# Reading a minibinder interface with UTP--glucose-1-phosphate uridylyltransferase

The starting design is an 86-residue minibinder that lays its first strand alongside a strand of UTP--glucose-1-phosphate uridylyltransferase from Lactobacillales. All structures and outcomes here are computed predictions, unverified by experiment.

Target: MLLGDDVTRDKTPLTKQLINSFTKTGAATLAVKRVPRQDVSKYGIIDPAKQVTPGLYNVKRFVEKPDPQTAPSDLAIIGRYVLTPQIFTALSETQPDSSGEIQLTTAIDILNQTQRVFAHEFKGERYDTGNKLSWLETNIKFGLRNPEIAGDLKKYLKETVFAMKSTK

Starting design: GFDFSDKSLVIIEEERSPDGPVRIVLELLEGPDSDVPPADRLRERLDAVEARLREMYDRIGYEVLEIERVPYPNGSSRLVARLKPR

A model of the two together, with the target as the first chain:
């Protein structure tokens, strides 16, 4: 095994999937998910090629914050990466963007010129793509862990979700 | 066919704060044939990795706010860096 079991045990399920993909393929791997087309300008976006296996893409190029009209896809990088140390060389070769920032996406595009970088499509539970949903999820988690209100909150959530199914 | 000549991995998890610095968890892990090194050797490796991380991020325009060493149960450690663009 490339990594000790304790290291992988501490990782989120998504990061474990990236490590598994790297172990299987020998290639650096990063996570992507589909986002609404209008949102692609907020992310690094991949230009996907053929899938190696279902959900694991070869990548032609990586594009930072593209215009939605010209973006090569709606597959957005979601901030989880398993890379090789050569990423540090690529970062040193990366020019600042128009805002003066050096973008990891651009460095990964450089890395992809000399070694294969795959994209693993995450299809699990939706991550919060804005602070509003994450804030709400956090408050729900704390409420469900508070013994004074957890029972009532759980009942409310179950009934609310059921009512939404019946109006479908 | 894998190339393990370097035998090291860089794991990056990015987390943006609406009002604060970007938090990057970065791990540079030893290759698959390494047992947990003796404490002195581990410390020397982490010192070298930290110095390299500071040099590289300084060069590319980030201020390193903090680097924390977080132990794993098997006696190895990771580096957690908090960075802010200059």

The binder's V10, I12 and E14 form backbone hydrogen bonds with the target's L83, Y81 and G79, respectively. Its L9 and I11 meet the target's F22 and I19, while L26 and the helix residue M56 rest against the target's F88. Each candidate is made from, and compared with, the best design so far. Every change is to the binder.

## Candidate 1

Q: What does I12L do in the first strand?

A: It is predicted to be neutral and is not kept. Leucine preserves the backbone bond and packing with the target's Y81 but loses the target's L104. The binder shifts, and new contacts with the target's W135 and F88 may compensate.

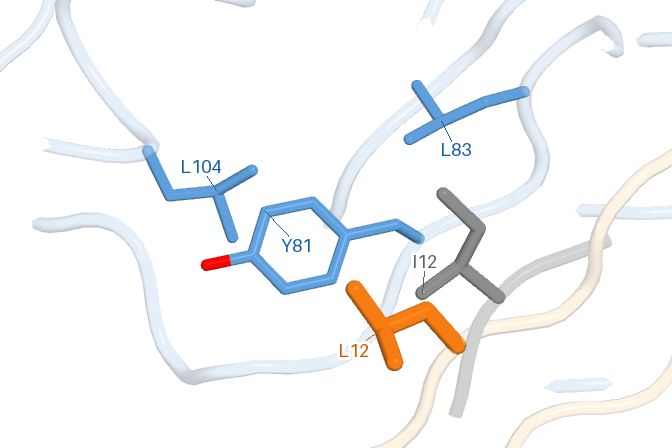
I12L near the target's Y81, L83 and L104, with the old side chain gray, the new one orange and target residues blue. In every panel, a dashed line is a polar contact in that particular model; only those that persist from model to model count as bonds in the text.

## Candidate 2

Q: How do E14W, E27N and P32N fare together?

A: They rank far worse, and no reliable pose emerges. Binder E14 had hydrogen-bonded to the target's Y81, E27 had paired with its K11, and P32 had touched its L2. Removing both acids may be costly, but no change is isolated.

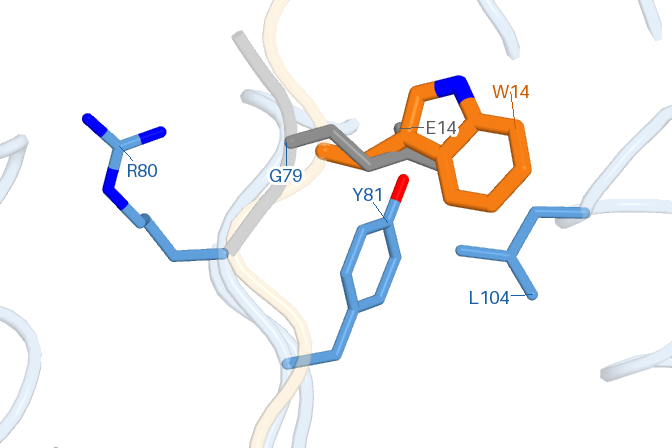
E14W beside the target's G79, R80, Y81 and L104.

## Candidate 3

Q: What follows from D6E, V10A and E14D?

A: The trio is predicted to impair binding. Alanine keeps the strand pairing and the target's F88, but loses packing with its L83, T84, P85 and I87. The shorter D14 no longer reaches the target's Y81. Either loss could matter.

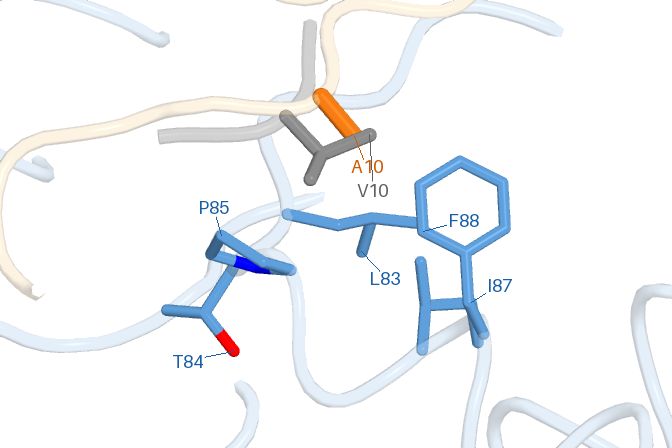
V10A among the target's L83, T84, P85, I87 and F88.

## Candidate 4

Q: And D6E alone?

A: It ranks about the same and is set aside. This loop position only grazed the target's Q86, and glutamate finds no lasting partner. The previous setback therefore probably came from V10A, E14D or both.

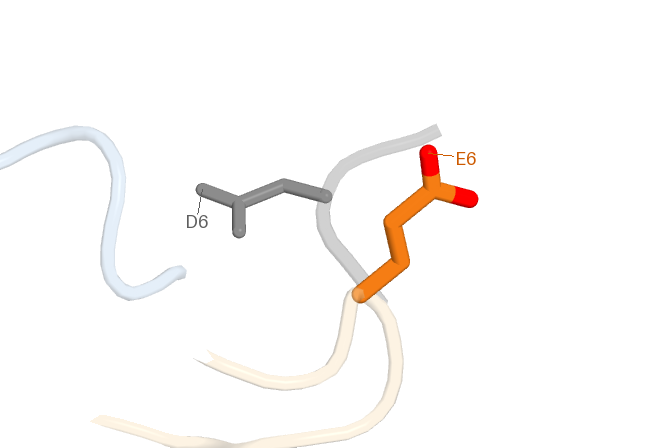
D6E, with the old binder overlaid on the new pose and no target residue close enough to draw.

## Candidate 5

Q: What is the effect of S8Y, P18A and R59L?

A: The combination is predicted to be neutral and is not adopted. Tyrosine touches the target's P85, as serine did, while binder A18 and L59 make no lasting contact. The extra aromatic bulk finds no new partner.

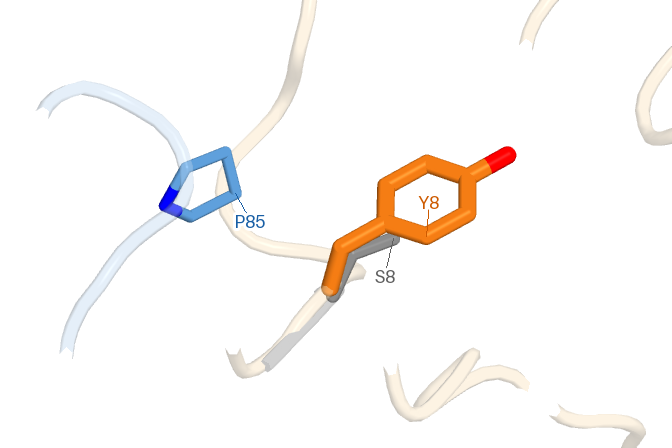
S8Y next to the target's P85.

## Candidate 6

Q: How does the binder respond to V10N, P18H and R78Y?

A: These changes are predicted to be strongly deleterious, leaving its placement uncertain. Binder P18 had no stable contact, and R78 sat near a like charge, the target's K11. V10N is a plausible cause, since it brings a polar amide to a largely hydrophobic patch.

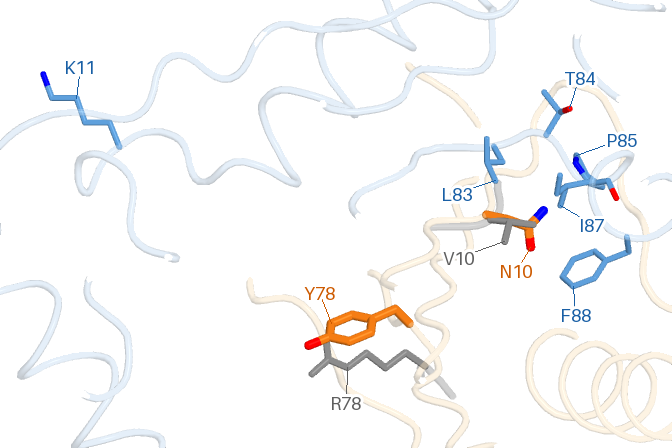
V10N and R78Y with the target's K11, L83, P85, I87 and F88.

## Candidate 7

Q: What about I12E, L26S and N74Y?

A: This candidate ranks far worse, without a dependable pose. Binder I12 had lain against the target's Y81 and L104, and L26 against its F88. Making both polar probably weakens that packing, though the loop change N74Y may contribute.

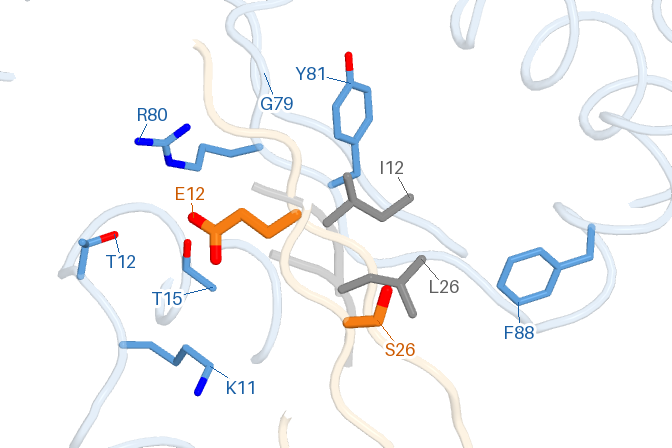
I12E and L26S, overlaid on the earlier pose, near the target's K11, R80, Y81 and F88.

## Candidate 8

Q: Does K84R in the fourth strand matter?

A: It is predicted to be neutral, so lysine stays. The charge is preserved, and neither side chain steadily touches the target.

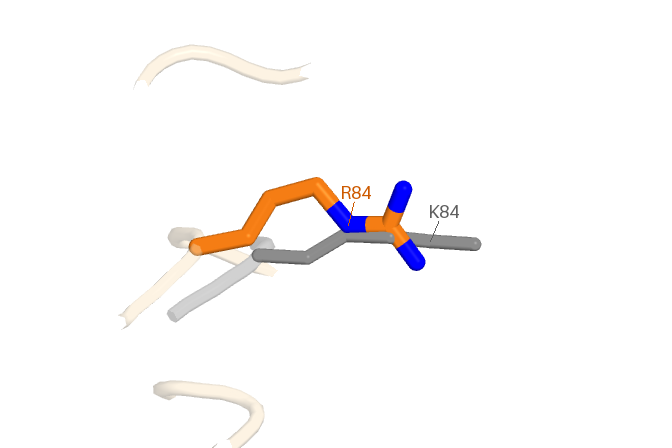
K84R, with the old binder overlaid on the new pose and no target residue near enough to show.

## Candidate 9

Q: What does V49I do in the helix?

A: It is predicted to be beneficial and joins the best design so far. Neither residue makes steady contact with the target here, so the contacts do not explain the gain. The pose shifts, perhaps because the extra carbon adjusts the helix's packing.

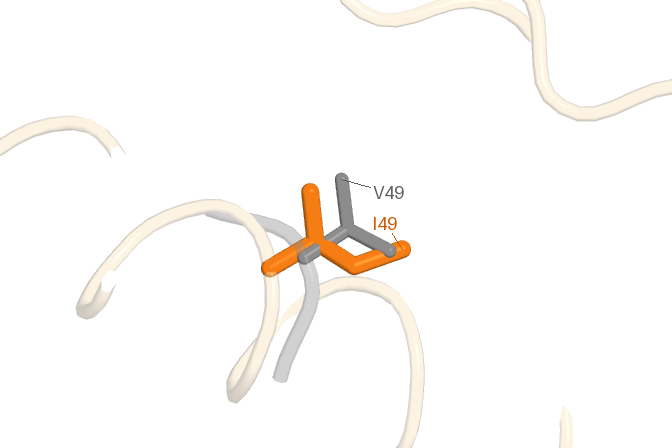
V49I, with the old binder overlaid on the new pose and no target residue within drawing range.

## Candidate 10

Q: How do E14D, P32R and R82M fare?

A: Together they rank worse. Aspartate retains the backbone bonds but again loses the target's Y81. Binder R32 gains a hydrogen bond to the backbone of the target's L2, and M82 has no stable partner. The shortened acid may contribute, but it is not tested alone.

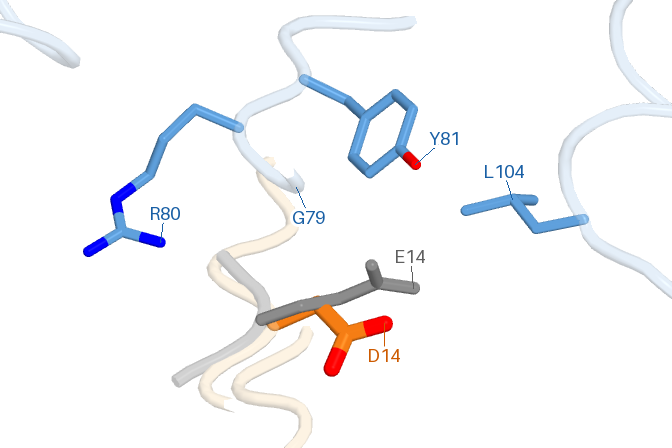
E14D beside the target's G79, R80, Y81 and L104.

## Candidate 11

Q: What comes of S8A, L53F and R82A?

A: The set is predicted to be deleterious. Binder A8 touches the target's P85 and A82 meets its F142, but F53 loses leucine's contact with the target's F88. Binder I12 also leaves the target's L104. These losses may outweigh the gains.

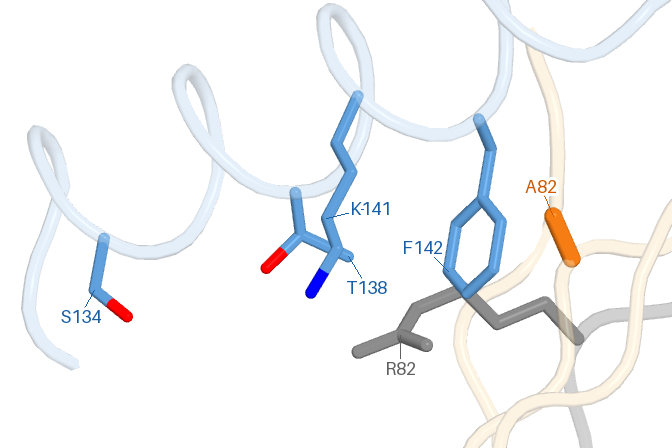
R82A near the target's S134, T138, K141 and F142.

## Candidate 12

Q: What happens with F2T, I12T and L29M?

A: They are predicted to impair binding severely, and no trustworthy pose is found. The original residues had touched the target's F88, Y81 and L3, respectively. Threonine is smaller and more polar than either residue it replaces, so lost hydrophobic packing is a likely explanation.

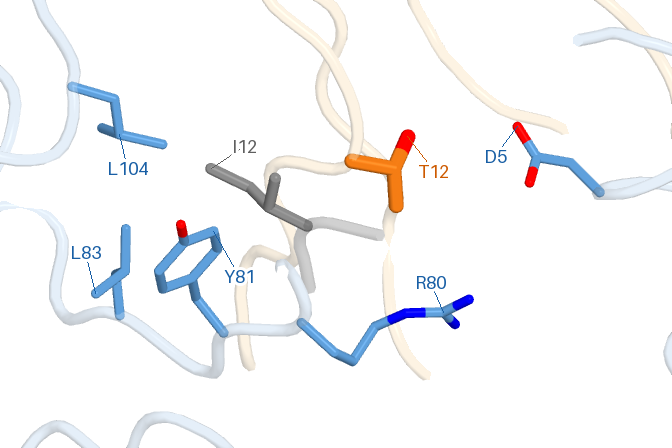
I12T with the target's D5, R80, Y81, L83 and L104.

## Candidate 13

Q: What does the loop change S8Q do?

A: It ranks worse. Glutamine rests against the target's P85, which serine only brushes in the best design so far, and the pose shifts. The contacts do not explain the decline, especially as tyrosine was tolerated here alongside other changes.

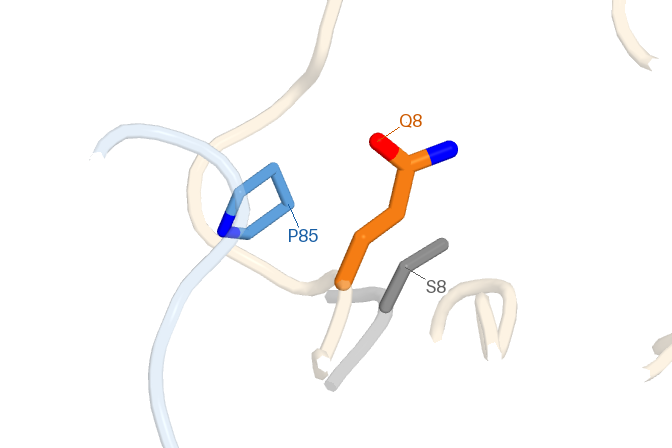
S8Q next to the target's P85.

## Candidate 14

Q: What does R82M do by itself?

A: It is predicted to impair binding. Methionine reaches the target's T138, whereas arginine had no steady partner, but the binder moves and its L53 loses the target's F88. That may be a poor trade, and R82M could explain part of candidate 10's decline.

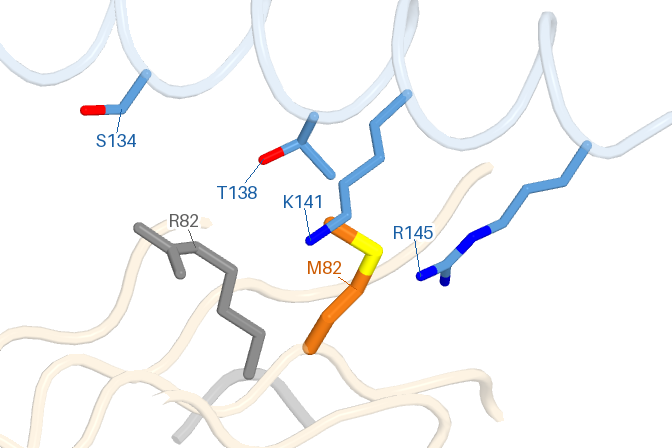
R82M near the target's S134, T138, K141 and R145.

## Candidate 15

Q: How do R16K, R52L and I60A fare together?

A: They rank far better, and all are carried forward with V49I. Where arginine had no lasting contact, binder L52 lies against the target's F88 and S92. Binder K16 grazes the target's W135, and A60 gives up the target's I102.

The pose shifts: binder E13 gains a hydrogen bond to the backbone of the target's T12, and E27 settles against its V7 and K11, while binder L53 and M56 leave its F88. Leucine suits an aromatic neighbour, making R52L a plausible contributor, but the credit belongs to the set.

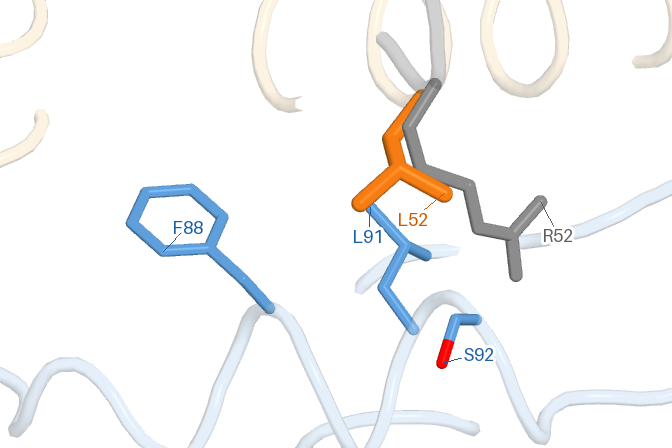
R52L by the target's F88, L91 and S92, with the old binder overlaid on the new pose.

## Candidate 16

Q: What is the effect of E14F?

A: It is predicted to be deleterious. The ring keeps the backbone bonds and adds contacts with the target's E101 and L104, but cannot hydrogen-bond to its Y81. Binder E13 and E27 also lose their recent gains. Glutamate's reach and polarity appear more useful than extra bulk.

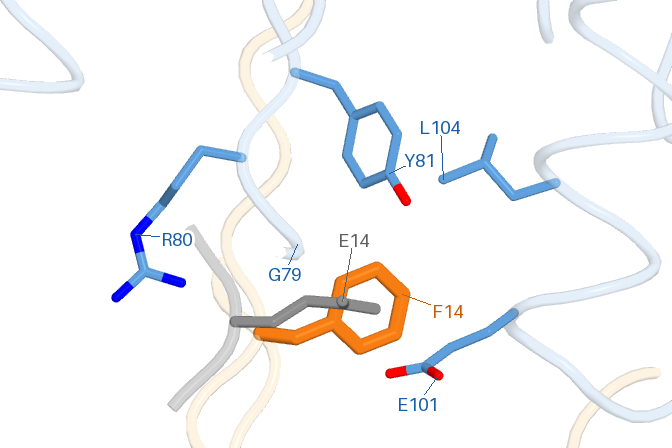
E14F among the target's G79, R80, Y81, E101 and L104.

## Candidate 17

Q: What does L9M do in the first strand?

A: It ranks about the same, so leucine stays. Flexible methionine keeps the target's F22 and also reaches its L3, I19 and V82. Binder E13 loses its bond to the target's T12, possibly offsetting the wider packing.

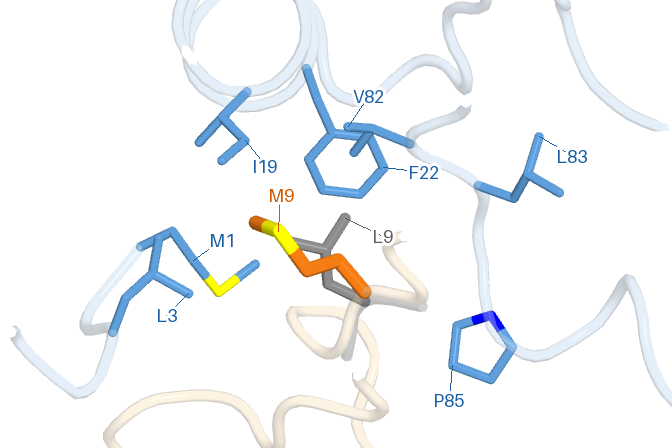
L9M among the target's L3, I19, F22 and V82.

## Candidate 18

Q: What follows when E14F comes with P37N and Y72E?

A: This candidate ranks far worse. Binder F14 keeps its backbone bond to the target's G79 but trades R80 and Y81 for the target's G100 and E101. Binder N37 and E72 have no steady contacts, and E13 loses the target's T12 and T15. The decline exceeds that of E14F alone, suggesting that the added changes compound it.

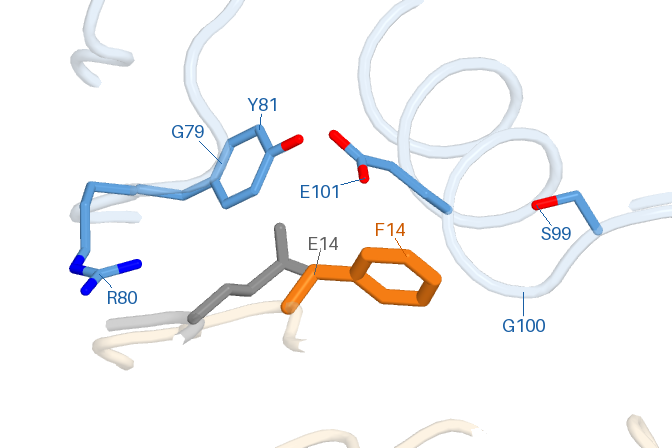
E14F with the target's G79, R80, Y81, G100 and E101.

## The overall best design

Candidate 15, carrying R16K, V49I, R52L and I60A, ranks far better than the start and has a confidently predicted interface.

Final design: GFDFSDKSLVIIEEEKSPDGPVRIVLELLEGPDSDVPPADRLRERLDAIEALLREMYDRAGYEVLEIERVPYPNGSSRLVARLKPR

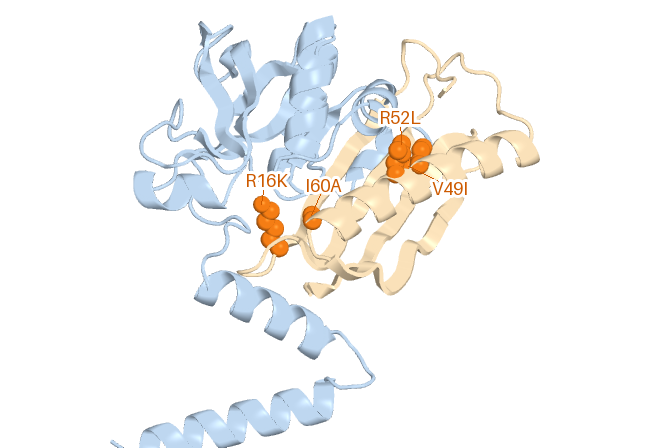
The final complex, with the target pale blue, the binder pale orange and side chains that differ from the start as orange spheres.

## What this target wants

The predictions favor a binder strand paired with the target's G79, Y81 and L83. They favor valine at binder position 10, isoleucine or leucine at 12, leucine or methionine at 9, and glutamate at 14, long enough to hydrogen-bond to the target's Y81.

They also favor hydrophobic side chains around the target's F88, supplied in the final model by binder F2, F4, V10, L26, L28, I49 and L52. Nearby, binder M56 covers the target's L91, I102 and L104. Toward the polar edge, binder E13 hydrogen-bonds to the target's T12 and T15, and E27 pairs with its K11.

On the evidence of combined changes, the predictions disfavor small or polar residues at binder positions 10 and 12, and aspartate at 14. Single changes argue against phenylalanine at 14, glutamine at 8 and methionine at 82, even though each adds contact with the target.